Client: The target is the flagellar assembly factor FliW: MSDIMPRNSGAFYFPQGMIGFGGAHEFGLIYEGVGKIACLQSIDHPEAAFLLTPWDESRLGPQPELNREQIQCIDAEDAESVLWMLVLNPFADKQWVTANLKAPVAVNTEKRIGLQCIRSEPELDLRFHWMPQPA

The starting nanobody, numbered sequentially like the target, is: QVQLVESGGGLVQAGGSLRLSCAASGSISRALAVGWYRQAPGKQRELVAAIYGGVLTIYADSVKGRFTLSRDNAKNTVYLQMNSLKPEDTAVYYCNVLKGKRYWGQGTQVTVSS

Predicted complex (target, then binder):
Amino acid sequence: MSDIMPRNSGAFYFPQGMIGFGGAHEFGLIYEGVGKIACLQSIDHPEAAFLLTPWDESRLGPQPELNREQIQCIDAEDAESVLWMLVLNPFADKQWVTANLKAPVAVNTEKRIGLQCIRSEPELDLRFHWMPQPA
Amino acid sequence: QVQLVESGGGLVQAGGSLRLSCAASGSISRALAVGWYRQAPGKQRELVAAIYGGVLTIYADSVKGRFTLSRDNAKNTVYLQMNSLKPEDTAVYYCNVLKGKRYWGQGTQVTVSS
């Protein structure tokens, strides 16, 4: 399941952009199928660039569910076409690369539409310790 | 704009070592990804190793434990140390930088004889 990240360099459309970059709509999603790291790079706002990793159900439990509005936003009637990813921050903590559990990214891999989804659950960790900083 | 020039390729016997260098003419500071790809004849270009966000180093399974990616910030240069080389490692090796867009070098040939 975790290896369904698309291996293409085509553009993905983000109707609402990313948090802090709401005007950046076109992104390249670059993954090589190695190490579970993808790059999301804005085409029209070069400063908007993000490291992503697929949702890991063994660590985090079941992936989030899209609500009706989110399904319509990314044209996702079938959950099998949706890939959930976490935004990694290698700079937020001296000891840890952190993951934002509050605002994961959902992409429709068939339609090439993505959405950063702010989850409603209380107490979700913005800086979940994902992996140690390299030495 | 970033220009990338690879060097250090060549012919080596199986079990040997080579060190590839990639000199960048433009700054690669804060690049989202910096690394090496390779392409063998008749095959698709594949990732060998990359540094993501300046800190996250990832290796293809086929090279883990044998190849080491590093960089020299003072020289704006990226290195790939290749040890315990196998004939299957024979390919053109390309330096790659993702910073706003993707930049590629011209490639350097590595040939590993049995």

Consultant: Everything said here about structures and binding comes from computational prediction, not measurement.

Client: The first round makes L56M/I58N in the binder's CDR2. Leu56 rests against target Val97 and Met131, and Ile58 against target Val34, Gly35 and Ile37. What happens?

Consultant: The pair is predicted to be very harmful, leaving no reliable binding pose. Polar asparagine may suit that nonpolar patch poorly, but the two effects cannot be separated.

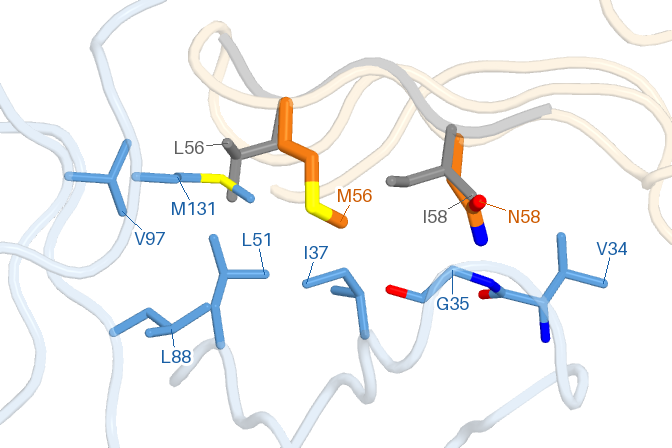
L56M/I58N overlaid on the earlier pose near target Val34, Ile37, Val97 and Met131, with old side chains gray, new ones orange and target residues blue. Here and below, any dashes link polar atoms that lie close in one sampled model; the description keeps to bonds found in a majority of the models.

Client: What about L98I in CDR3, where leucine touches target Ile30 and Cys39?

Consultant: This design is predicted to bind much more tightly and becomes the baseline. Ile98 keeps both contacts and adds target Gln41, while the pose shifts and binder Leu32 reaches target Phe50. Branching nearer the backbone probably fits these strands better.

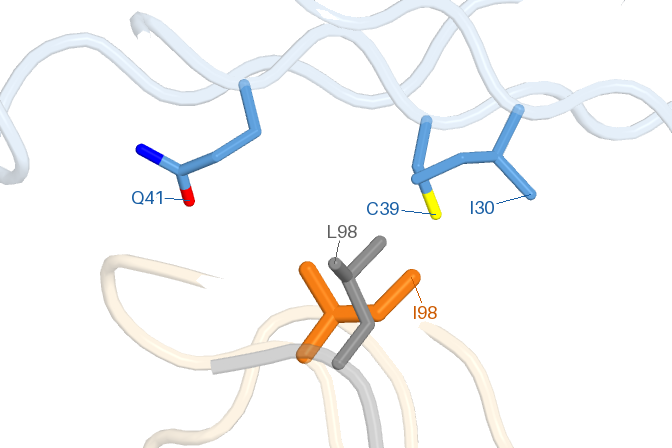
L98I beside target Ile30, Cys39 and Gln41.

Client: And G53N/I58L/I98L? Binder Gly53 grazes target Leu51, Pro90 and Ala92, while both isoleucines have the contacts just described.

Consultant: The modelled interaction gets much weaker. Asn53 meets target Leu51, Pro90 and Phe91, but Leu58 keeps only target Ile37, and Leu98 loses target Gln41. Undoing the previous gain probably contributes.

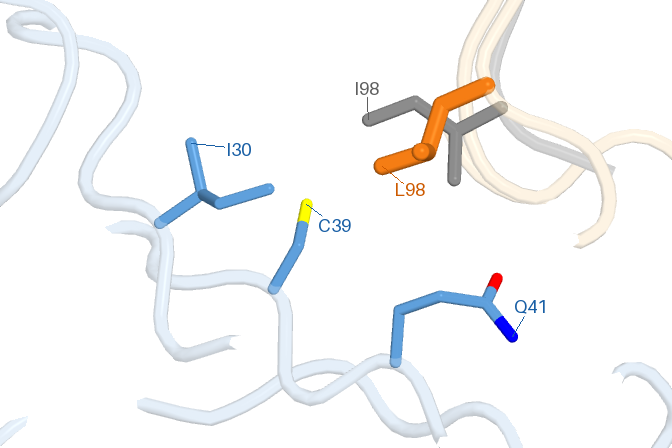
I98L beside target Ile30, Cys39 and Gln41.

Client: Next is L32F/Y52R/L56F. Leu32 in CDR1 touches target Cys39, Ala49, Phe50 and Leu51. In CDR2, Tyr52 touches target Ile37, Cys39 and Leu51, and Leu56 target Val97 and Met131.

Consultant: Together they are predicted to impair binding severely, and no dependable pose emerges. Bulkier rings may crowd the interface, and arginine would bring charge to a hydrophobic surface, though no single cause is isolated.

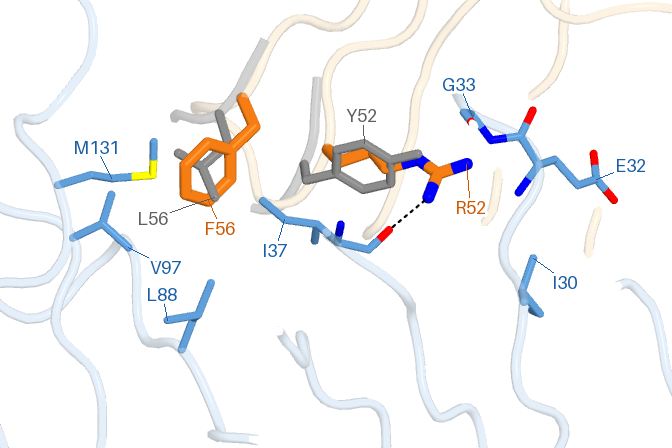
Y52R/L56F near target Glu32, Ile37, Val97 and Met131.

Client: How does A33R/K99M fare? Ala33 in CDR1 only brushes target Cys39, as Lys99 in CDR3 does target Gln41.

Consultant: It is predicted to diminish binding greatly. The binder sits differently, with Arg33 skimming target Asp3 and Gln41 and Met99 finding no consistent partner. Neither appears to anchor the new arrangement.

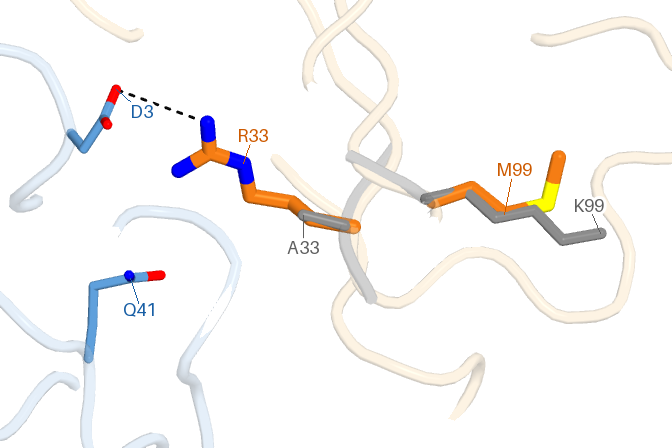
A33R/K99M near target Asp3 and Gln41, with the old binder overlaid on the new pose.

Client: What does I58L do alone, replacing the isoleucine that lies along target Val34, Gly35 and Ile37?

Consultant: The variant is predicted to bind far more weakly. Leu58 retains only target Ile37 and the pose shifts. Binder framework residues Tyr37 and Leu47 lose their packing against target Glu32, and binder Leu56 leaves target Val97. In this setting, leucine's shape seems to follow the target loop less well.

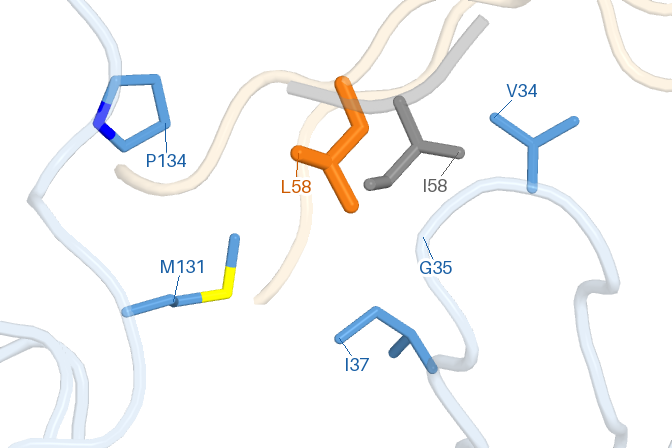
I58L beside target Val34, Gly35 and Ile37.

Client: Then comes I58V/Y59I/I98D. Binder Ile58 lies on that loop, Tyr59 grazes target Val34, and Ile98 covers target Ile30, Cys39 and Gln41.

Consultant: These substitutions are predicted to be very harmful, with no trustworthy pose. Burying a charged aspartate against target Ile30 is a plausible cause, although the other changes may contribute.

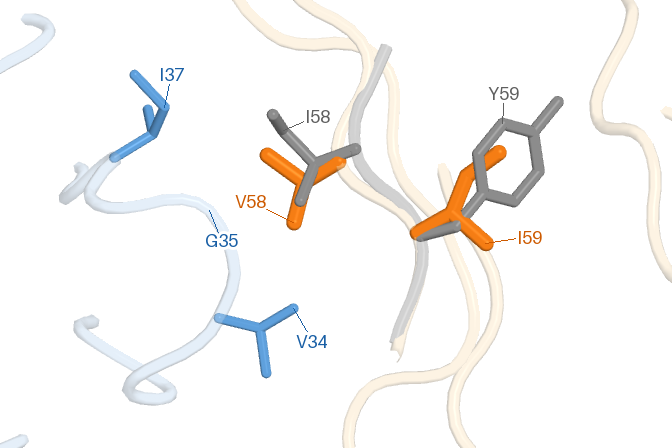
I58V/Y59I overlaid on the earlier pose near target Val34, Gly35 and Ile37.

Client: And A33R by itself, replacing the small alanine near target Cys39?

Consultant: It is predicted to impair binding sharply, and the binder's placement becomes uncertain. Perhaps the interface, as this baseline arranges it, cannot accommodate such a long side chain.

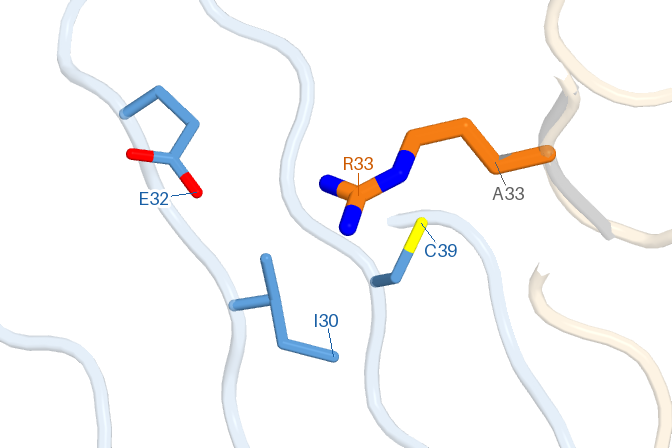
A33R overlaid on the earlier pose near target Ile30, Glu32 and Cys39.

Client: What about G53K/I58L in CDR2? Gly53 skims target Leu51, Pro90 and Ala92, and Ile58 covers target Val34, Gly35 and Ile37.

Consultant: The modelled interaction probably gets weaker. Lys53 hydrogen-bonds to the backbone of target Ala49 and lies against Leu51 and Phe91. However, Leu58 again holds only target Ile37, and binder Tyr37 and Leu56 lose packing against target Glu32 and Met131, respectively. Those losses may outweigh the gain.

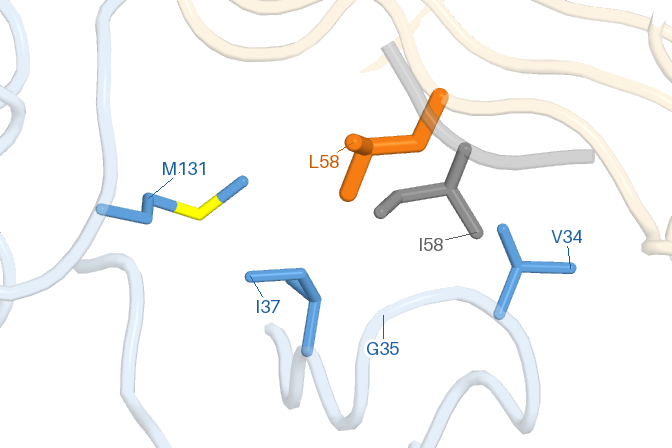
I58L among target Val34, Gly35, Ile37 and Met131.

Client: And if that lightly contacting glycine is the only residue replaced, with G53K?

Consultant: This is predicted to be harmless but no real help, so the baseline still carries only L98I. Lys53 makes the same contacts, and binder Leu32 and Val55 reach target Gln41 and Phe91, respectively. Meanwhile binder Leu56 trades target Met131 for Pro134, and binder Ile58 loses target Gly35. Gains and losses apparently cancel.

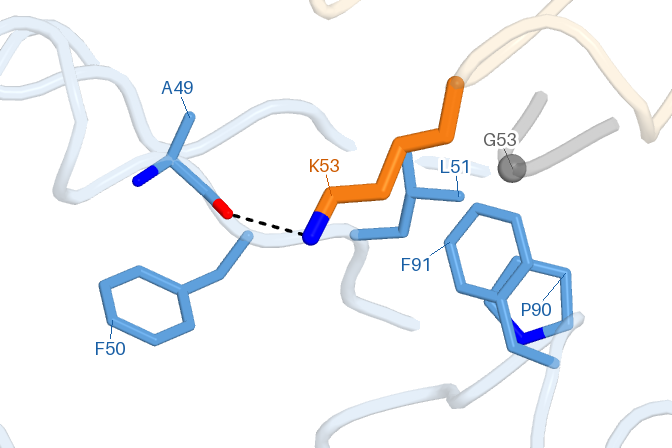
G53K beside target Ala49, Leu51, Pro90 and Phe91.

Client: The next round is A33R/G53K/I58L. Ala33 brushes target Cys39, Gly53 skims the area around target Leu51, and Ile58 lies on the target's Val34 loop. What results?

Consultant: The combination is predicted to improve binding and becomes the baseline. Arg33 hydrogen-bonds to the backbone of target Glu32 and rests on Cys39. Lys53 bonds to the backbone of target Ala49, and Leu58 now reaches target Val34, Ile37 and Met131. Binder Tyr52 also gains a hydrogen bond to the backbone of target Val34.

None of these substitutions is predicted to be helpful alone, so they appear to cooperate, perhaps by seating the target loop in a way that suits both arginine and leucine.

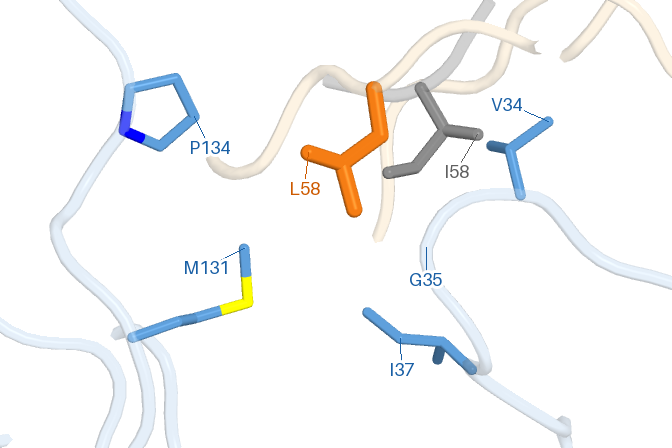
I58L among target Val34, Ile37, Met131 and Pro134.

Client: What about K99Q/K101R in CDR3? Lys99 grazes target Gln41, and Lys101 has no regular partner.

Consultant: The pair is predicted to boost binding and joins the baseline. Gln99 and Arg101 each make only glancing contact with target Gln41, so the contacts do not explain the gain.

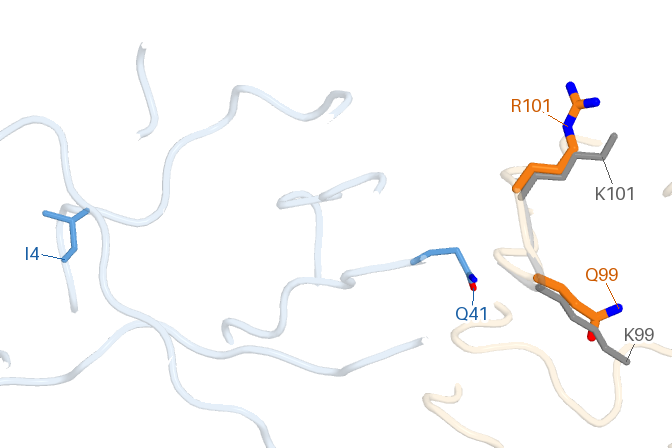
K99Q/K101R near target Ile4 and Gln41.

Client: How about R33Q/Q99N? Arg33 holds the target's Glu32 backbone and Cys39, while Gln99 brushes target Gln41.

Consultant: This variant is predicted to bind more weakly. Gln33 loses the hydrogen bond and scarcely reaches target Cys39. Binder Tyr52 lets go of target Val34, and binder Leu47 of target Gly33. Asn99 still brushes target Gln41, which suggests, without proving, that position 33 matters more.

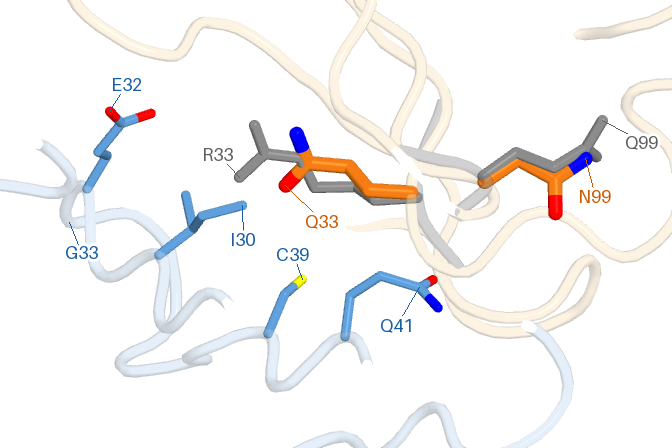
R33Q/Q99N near target Glu32, Gly33, Cys39 and Gln41.

Client: And R33N alone, at the same site against target Glu32 and Cys39?

Consultant: The modelled interaction gets much weaker. Asn33 still sits against target Cys39, but the hydrogen bonds to the target backbone at Glu32 and Val34 both disappear, as does the contact with target Gly33. Asparagine is probably too short to stand in for arginine.

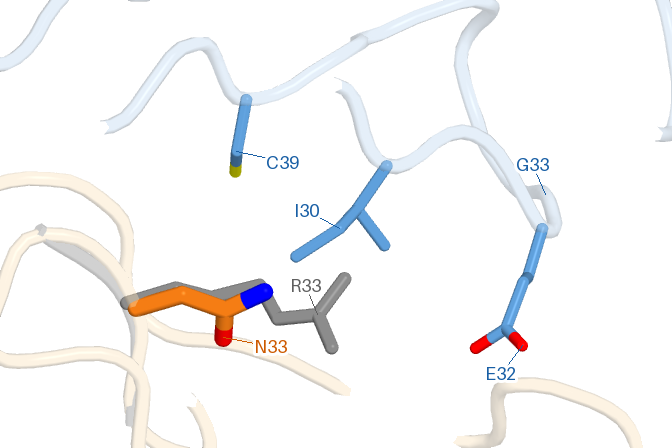
R33N beside target Ile30, Glu32, Gly33 and Cys39.

Client: What does R33L/R101K do? Arg33 has those same partners, and Arg101 skims target Gln41.

Consultant: It is predicted to diminish binding. Leu33 touches target Cys39, but its side chain cannot hydrogen-bond, and Lys101 has no lasting contact. Binder Tyr52 again loses target Val34, and binder Leu56 loses target Pro90. Nonpolar contact at position 33 seems insufficient, though R101K may contribute.

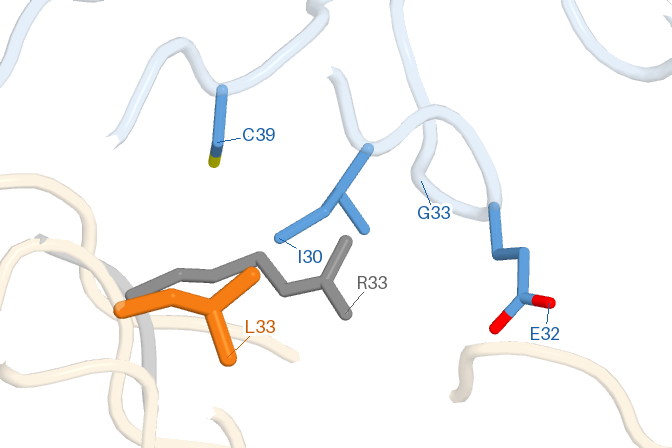
R33L beside target Ile30, Glu32, Gly33 and Cys39.

Client: Which design comes out best overall?

Consultant: The one carrying A33R/G53K/I58L/L98I/K99Q/K101R, which is predicted to bind far more tightly than the start: QVQLVESGGGLVQAGGSLRLSCAASGSISRALRVGWYRQAPGKQRELVAAIYKGVLTLYADSVKGRFTLSRDNAKNTVYLQMNSLKPEDTAVYYCNVIQGRRYWGQGTQVTVSS

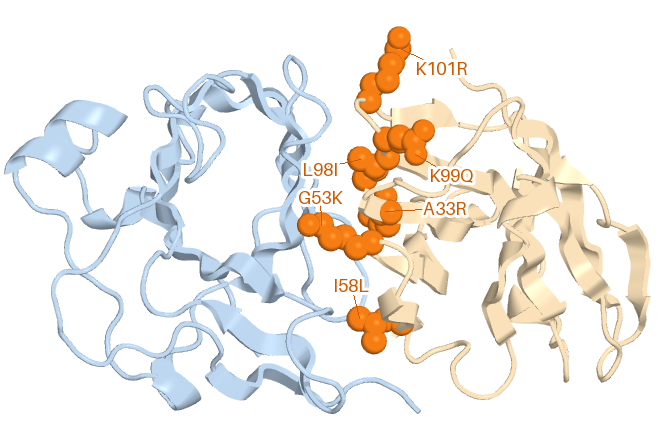
The whole final complex, with the target pale blue, the binder pale orange and side chains that differ from the start as orange spheres.

Client: What does this target want from a binder?

Consultant: The predictions favor close hydrophobic cover of the target's strands around Ile30, Cys39 and Leu51, supplied by binder Leu32, Tyr52 and Ile98, with isoleucine preferred over leucine at 98. Nonpolar binder Val55 and Leu56 extend that cover to target Pro90, Phe91 and Val97. The side chain of target Glu32 takes a hydrogen bond from binder Tyr37 and a salt bridge from binder Arg102.

They also favor long hydrogen-bond donors that reach the target backbone, binder Arg33 and Lys53, introduced together with Leu58. The binder's Gln99 and Arg101 are favored as a pair, for unclear reasons.

The predictions argue against introducing Arg33 or Leu58 alone, and against shorter, neutral replacements for an established Arg33. More tentatively, since these changes come only in groups, they disfavor bulky rings at binder positions 32 and 56, charge at 52 and 98, and a small polar side chain at 58.